Nanobody variants against tubulin-specific chaperone A

The target is tubulin-specific chaperone A from Digenea, and the sequence used may cover just one domain. The site lies on its helices and mixes charged side chains with hydrophobic ones.

Target sequence: MADPRLKKLTISCNVVKRIAKEKKNYEEEFRKETQKYEEKVAQNIEEHDLRMAKAILDESKMIIPDCQMRLDKALVDLNNLIQECEGELAETEQFKEAKSTYLSYSHTEDQLN

Starting binder, a 126-residue nanobody: QVQLVESGGGLVQAGGSLRLSCAASGRLLRFYSMGWYRQAPGKQRELVAAIGRGGGTEYGDFVKGRFTISRGNAKNTVYLQMNSLSVEDTAVYYCAAEFGGLGDDPGLEPEEIEYWGQGTQVTVSS

Structure prediction before any mutation:
């Protein structure tokens, strides 16, 4: 029977990776929606359609800081779990992957919103 | 930020049907996957059905085609149509919302789901 903390390490690590991937996807979506909106402004499309396009753009902008807050929380939770497991589980592959993931993302997240 | 309110639970005879509804409120709901989990007494909470942001669906193995999840056009409501119910389906059913991919998240425990409703009881009598 595996130590249940190993599963927690894996889950917490996967949450960080997933949120980081989603953030990159949303940043790309925001760039694409910005370009689409600018093209529609230049084409003088009907005002209702322009308002709809602006709403989509605004949501794409808003999700990025929300996603960052989620990533920050996930990183805190992962680090707490790493600290809880370090004494007994440090040699496990789950712990090593969790630590590597934490270090990979923790220092690129200097901005707090 | 997201609040979930379930309805539609109750008592039903084996072989019968129920339709569960979940109303969501909050911002940016189009970025959330939504779904249903259930928990019987003494058992772990388990996935029943999930529907992703793009409309893709996933079902727990025990569903075997009997249940159908759907989502309203405004992305603020999710439904679970439950047919051919049996006593083994008796449980509290919880609406869930997760940022990104609900049901596509490998290894995520129910305790890690971001938002839960209060649950609605489904009781199937024989």
């Amino acid at each position: 029977m595996a130590d249940p903390r190993l599963k927690k390490l894996t889950i917490s690590c996967n949450v960080v990776k997933r949120i980081a991937k989603e953030k990159k996807n949303y940043e790309e979506e925001f760039r694409k929606e910005t370009q689409k909106y600018e093209e529609k402004v230049a084409q003088n499309i009907e005002e209702h359609d322009l308002r709809m396009a602006k709403a989509i753009l605004d949501e794409s902008k808003m999700i990025i800081p929300d996603c960052q807050m989620r990533l920050d929380k996930a990183l805190v939770d992962l680090n707490n779990l790493i600290q809880e497991c370090e004494g007994e589980l440090a040699e496990t592959e789950q712990f090593k992957e969790a630590k590597s993931t934490y270090l990979s993302y923790s220092h690129t997240e200097d901005q707090l919103n | 930020q997201v609040q979930l309110v379930e309805s539609g639970g109750g008592l039903v005879q084996a072989g019968g049907s129920l339709r569960l509804s979940c109303a969501a409120s909050g911002r940016l709901l189009r970025f959330y996957s939504m779904g249903w989990y259930r928990q019987a007494p003494g058992k772990q909470r388990e996935l029943v059905a999930a529907i992703g942001r793009g409309g893709g669906t996933e079902y727990g193995d025990f569903v075997k085609g009997r249940f159908t999840i759907s989502r309203g056009n405004a992305k603020n409501t999710v439904y679970l149509q439950m047919n051919s119910l049996s006593v083994e389906d008796t449980a509290v059913y919880y609406c869930a919302a997760e940022f990104g991919g609900l049901g596509d998240d490998p290894g995520l425990e129910p305790e890690e789901i971001e938002y839960w409703g209060q649950g609605t009881q489904v009781t199937v009598s024989s």

All structures and binding effects here are computed rather than measured, so they may be mistaken. Numbering runs sequentially along each chain and follows no antibody scheme. Each round mutates the current lead, meaning the best binder so far, and is judged against it.

1. Q: Say we put D105→T into the binder's CDR3, where D105 packs against target R18 and forms a salt bridge with it. Gain, loss, or no real change in predicted binding? A: No real change, so the starting design stays the lead. T105 only grazes R18, which suggests the bridge contributes little.

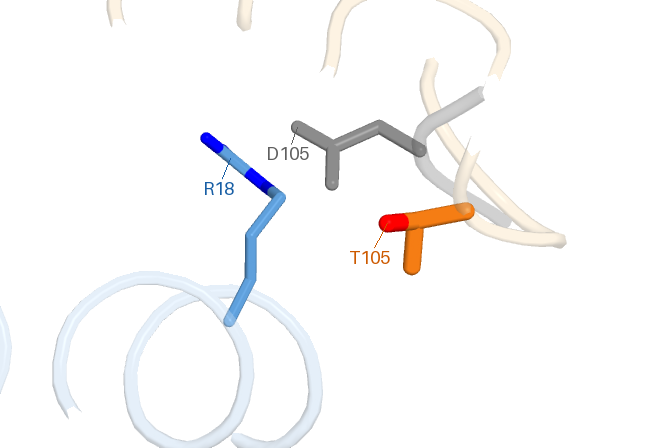
D105→T beside target R18, with the old side chain gray, the new one orange and the target blue. The close-ups each come from a single predicted structure, whose polar contacts are dashed; the text follows the consensus of the predictions, so the two can differ.

2. Q: Binder Y32, in CDR1, hydrogen-bonds to target R70, while F99, in CDR3, rests against target Y26, I63, C67 and R70. Is predicted binding lower or higher after Y32→Q/F99→V? A: Much lower, and the pair is dropped. No reliable pose emerges. Losing both rings may strip away packing around R70, but their effects cannot be separated.

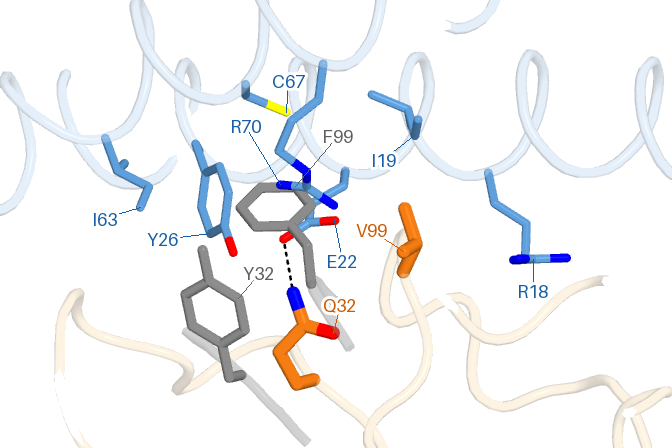
Y32→Q/F99→V near target Y26, I63, C67 and R70.

3. Q: Binder R30, in CDR1, forms salt bridges with target E29 and E59 and hydrogen-bonds to target S60 and the I56 backbone. Pick the word for the R30→K variant's predicted binding: stronger or weaker? A: Weaker, so R30 stays. The pose is uncertain. Lysine keeps the charge but probably cannot reach as many partners as arginine's broad guanidinium group.

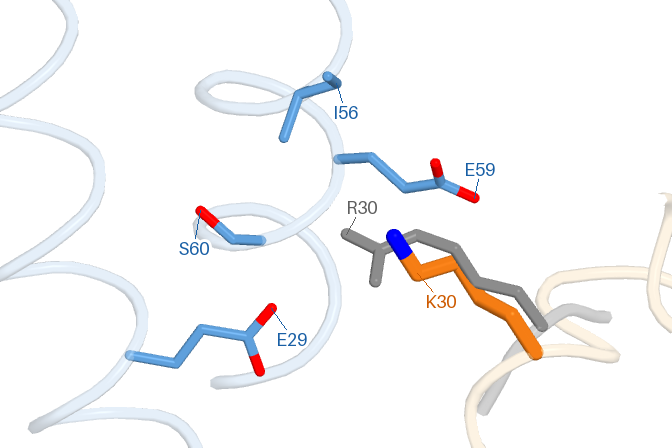
R30→K among target E29, I56, E59 and S60.

4. Q: Suppose we make R53→W/F99→E. Binder R53, in CDR2, leans on target Y26, as does F99. Is the prediction a gain, a loss, or no real change? A: A large loss, and the lead is unchanged. The variant cannot be placed reliably. A carboxylate may be costly in F99's largely nonpolar surroundings, though the bulky tryptophan could also contribute.

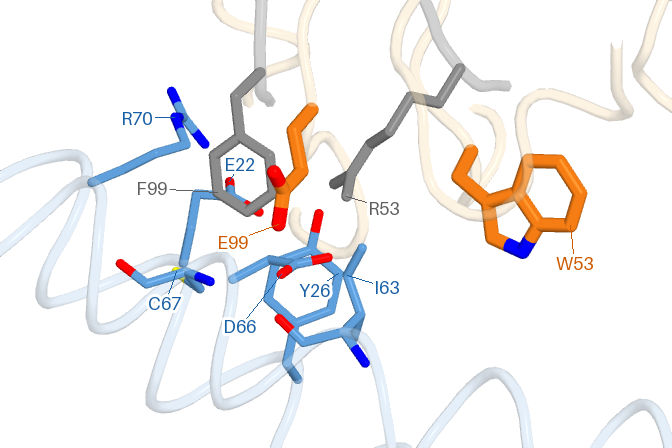
R53→W/F99→E near target E22, Y26, I63 and R70.

5. Q: Binder L28, in CDR1, lies against target E59, M62 and I63. Is modelled binding lower or higher after L28→K? A: Lower, and lysine is rejected. Its contacts are unresolved, but M62 and I63 plausibly prefer a hydrophobic neighbour, even with acidic E59 nearby.

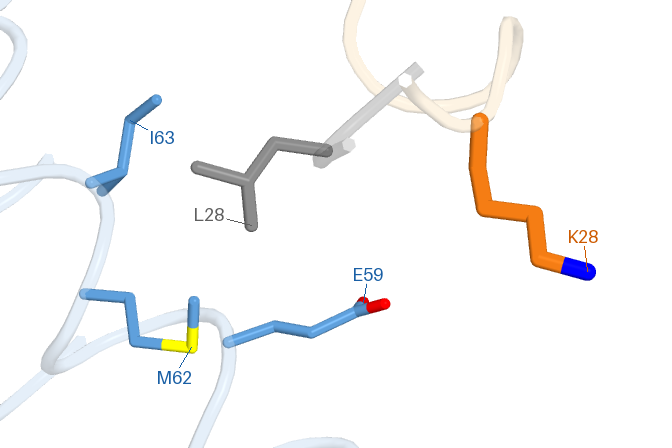
L28→K laid onto the earlier design's pose, with target E59, M62 and I63.

6. Q: Binder F31, in CDR1, touches target Y26, E59 and I63, sharing Y26 and I63 with F99. Stronger or weaker predicted binding for F31→I/F99→E? A: Far weaker, so both phenylalanines stay. There is no dependable pose. The pair may disrupt a shared hydrophobic patch, and the effect of I31 alone is unknown.

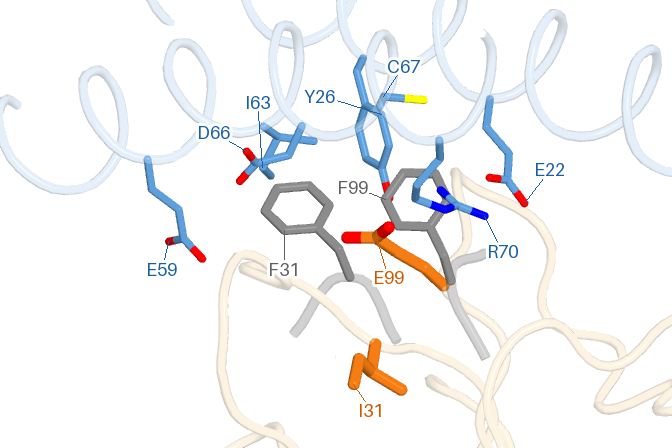
F31→I/F99→E near target Y26, E59, I63 and R70.

7. Q: Say we introduce R30→S/F99→Y, replacing the binder's bridge to target E29 and E59 and its ring beside target Y26. Predicted gain, loss, or no real change? A: A loss, and neither is kept. The geometry is unsettled. Given round 3, removing arginine could be enough to explain this, so tyrosine is hard to judge.

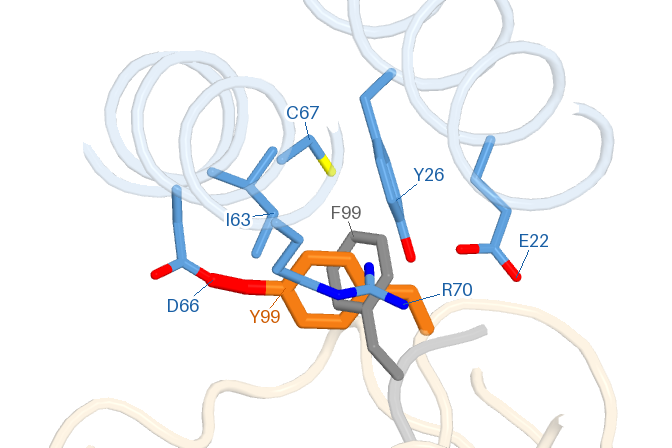
F99→Y near target Y26, I63, C67 and R70.

8. Q: In the binder's CDR3, F99 meets target Y26, I63, C67 and R70, while G107 has no lasting target contact. Is computed binding lower or higher after F99→D/G107→L? A: Much lower, and the lead stands. No trustworthy pose results. Aspartate may be poorly tolerated at 99, or replacing a flexible glycine may strain the loop.

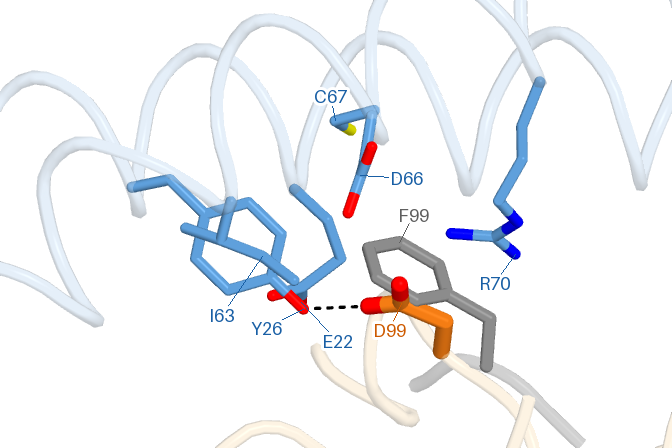
F99→D near target E22, Y26, D66 and R70.

9. Q: R30→Y/F99→W replaces the binder's arginine at target E29 and E59 and enlarges its ring at target Y26 and I63. Which word fits the predicted binding, stronger or weaker? A: Far weaker, and both are discarded. The new contacts cannot be assigned. Lost salt bridges and crowding by tryptophan are both plausible causes.

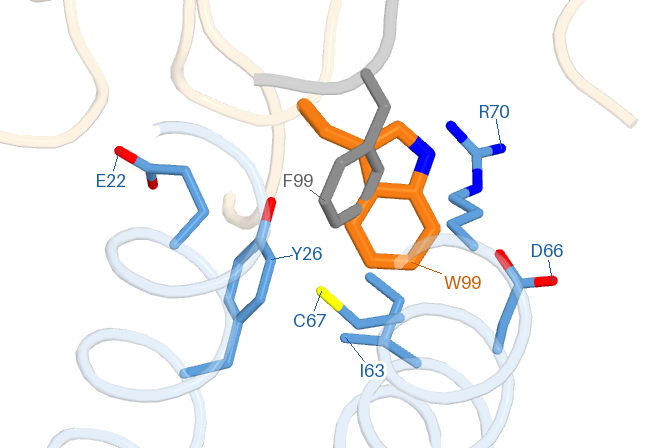
F99→W near target Y26, I63, C67 and R70.

10. Q: Say we engineer R30→H alone, again at the binder position that pairs with target E29 and E59. Gain, loss, or no real change in expected binding? A: A loss, so arginine remains. The pose is in doubt, but histidine, shorter and mostly neutral, seems unlikely to bridge both glutamates.

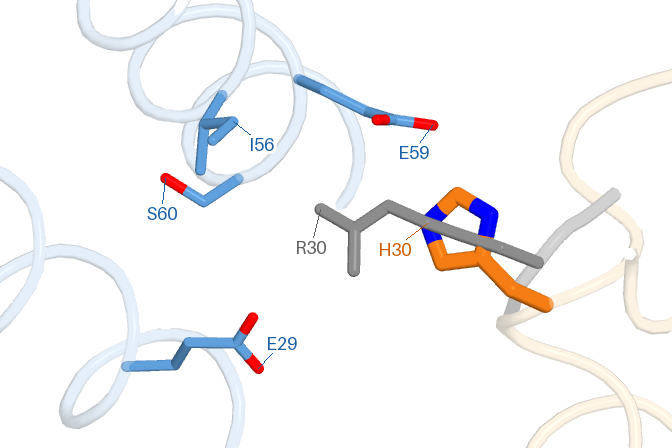
R30→H among target E29, I56, E59 and S60.

11. Q: Binder L28 sits against target E59, M62 and I63. Is predicted binding lower or higher after L28→F? A: Higher, and this becomes the current lead. F28 touches the same residues, and its larger nonpolar face probably covers them better. Elsewhere, binder E112 gains contact with target I11, and binder D105 loses its salt bridge to target R18.

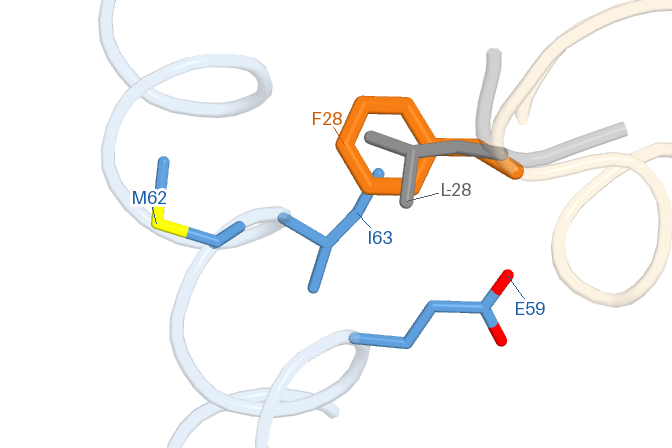
L28→F beside target E59, M62 and I63.

12. Q: In the binder's CDR3, F99 contacts target Y26, I63, C67 and R70, and the G101 backbone hydrogen-bonds to target E22. Pick the word for modelled binding with F99→L/G101→F: stronger or weaker? A: Stronger, and both carry forward. L99 packs against R70, while F101 makes no consistent target contact. These sparser contacts do not explain the gain.

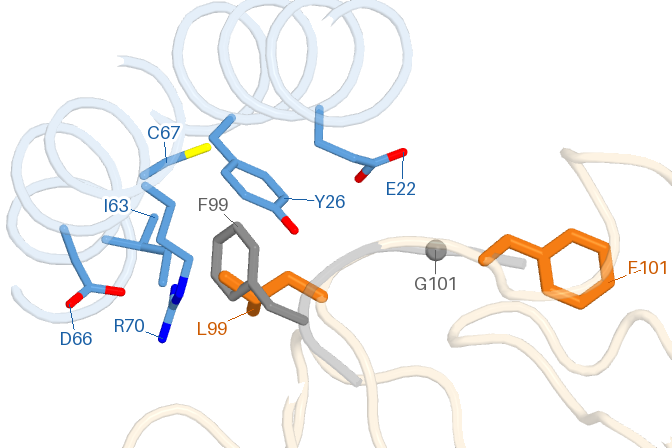
F99→L/G101→F near target E22, Y26, I63 and R70.

13. Q: Binder R27, in CDR1, just brushes target M62. E112, in CDR3, lies against target I11 and V15 and holds target R18 by a salt bridge and a backbone hydrogen bond. Say we make R27→V/E112→S: predicted gain, loss, or no real change? A: A large loss, so the current lead stays. No reliable pose is found. E112 has more contacts to lose and is the likelier cause, though it is not tested alone.

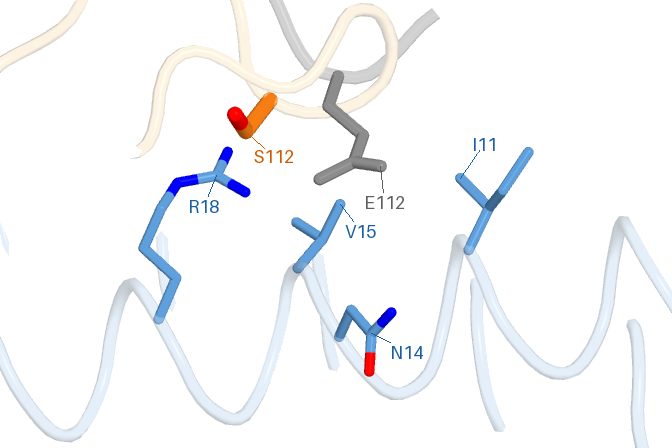
E112→S laid onto the earlier design's pose, with target I11, N14, V15 and R18.

14. Q: Binder E98, in CDR3, packs against target R18 and forms a salt bridge with it, while F101 has no steady partner. Is computed binding lower or higher after E98→S/F101→G? A: Higher, giving a new lead. S98 and the restored G101 only skim R18. Binder F31 gains contact with target S60, and binder R30 loses its hydrogen bond there. Glycine may relax the loop, but this round cannot apportion the credit.

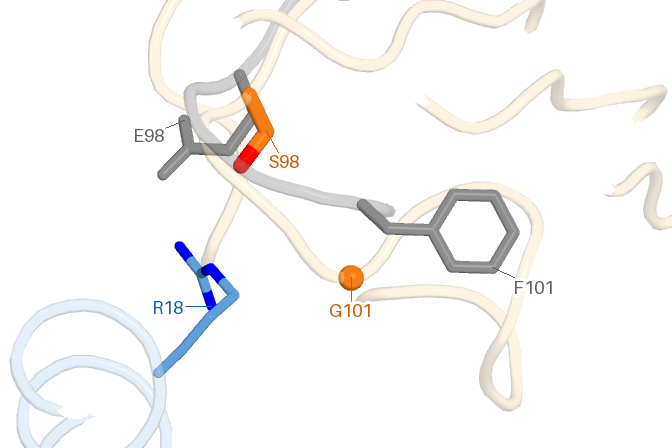
E98→S/F101→G beside target R18.

15. Q: Binder E111, in CDR3, rests on target I11. Is the E111→V variant's predicted binding stronger or weaker? A: Weaker, so E111 stays. V111 still touches I11, and binder D105 gains a salt bridge to target K21, but binder L99 and E112 lose their backbone hydrogen bonds to target R18. The β-branched valine may shift the loop's backbone.

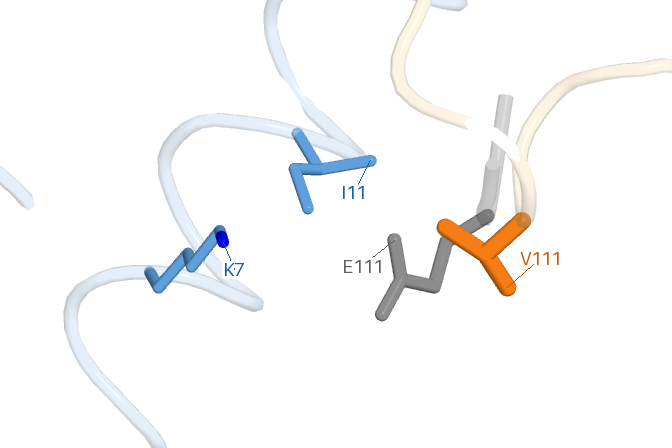
E111→V near target K7 and I11.

16. Q: Say we introduce Y32→D, where the binder's tyrosine hydrogen-bonds to target R70. Gain, loss, or no real change in modelled binding? A: A large loss, and Y32 is retained. The variant has no settled pose. Although its charge complements arginine, aspartate is probably too short to stand in for tyrosine, and it lacks the ring.

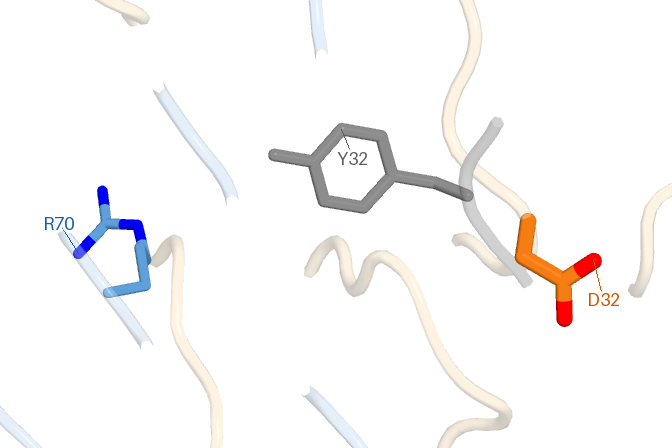
Y32→D beside target R70.

17. Q: In the binder's CDR3, S98 lightly touches target R18, and E109 lightly touches target K7. Is predicted binding lower or higher after S98→E/E109→D? A: Neither; it is essentially the same, and the current lead stays. E98 regains its packing and salt bridge with R18, while D109 bridges to K7 and contacts target I11. These bridges may only repay the cost of taking their charges out of water.

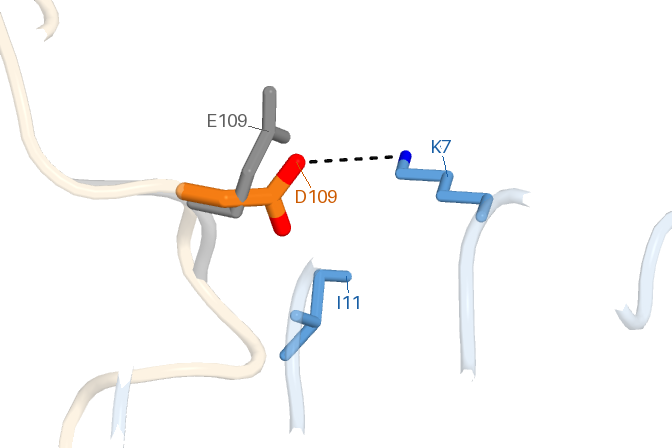
E109→D near target K7 and I11.

The best design overall is the lead from round 14. It differs from the start by L28→F/E98→S/F99→L, ranks far above it in predicted binding, and has a confidently modelled interface.

Final sequence: QVQLVESGGGLVQAGGSLRLSCAASGRFLRFYSMGWYRQAPGKQRELVAAIGRGGGTEYGDFVKGRFTISRGNAKNTVYLQMNSLSVEDTAVYYCAASLGGLGDDPGLEPEEIEYWGQGTQVTVSS

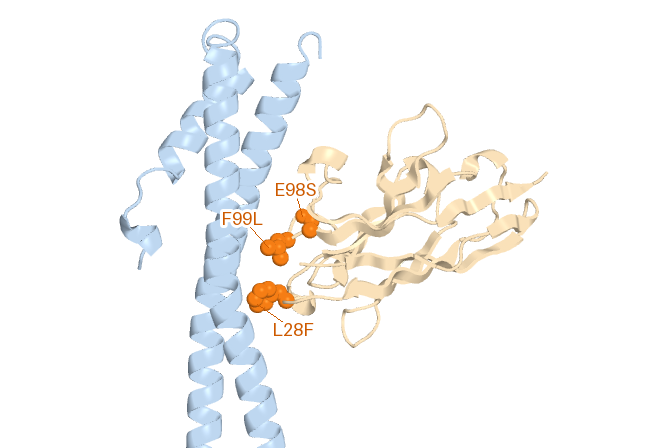
The final complex, with the target pale blue, the binder pale orange and side chains that differ from the start as orange spheres.

What does this target want from a binder? In CDR1, the predictions favor a large hydrophobic side chain at 28, where phenylalanine meets target M62, I63 and D66. They favor arginine at 30 for target E29 and E59, and tyrosine at 32 for target R70. Binder F31 covers target Y26 and I63, though it is never changed alone.

In CDR3, they favor a hydrophobic residue at 99, with leucine against target Y26 and R70 in the best design, although every mutation there comes paired with another. They also favor keeping binder E111 and E112 along target I11, V15 and R18, together with the loop's backbone hydrogen bonds to R18. Binder R53 and E114 bridge to target E29 and R70 respectively, but their separate worth is untested.

The predictions argue against replacing binder R30, against lysine at 28, aspartate at 32 and valine at 111, and probably against acids at 99. Salt bridges from binder positions 98, 105 and 109 bring little predicted benefit, so an extra charge pair is not by itself a reason to prefer a design.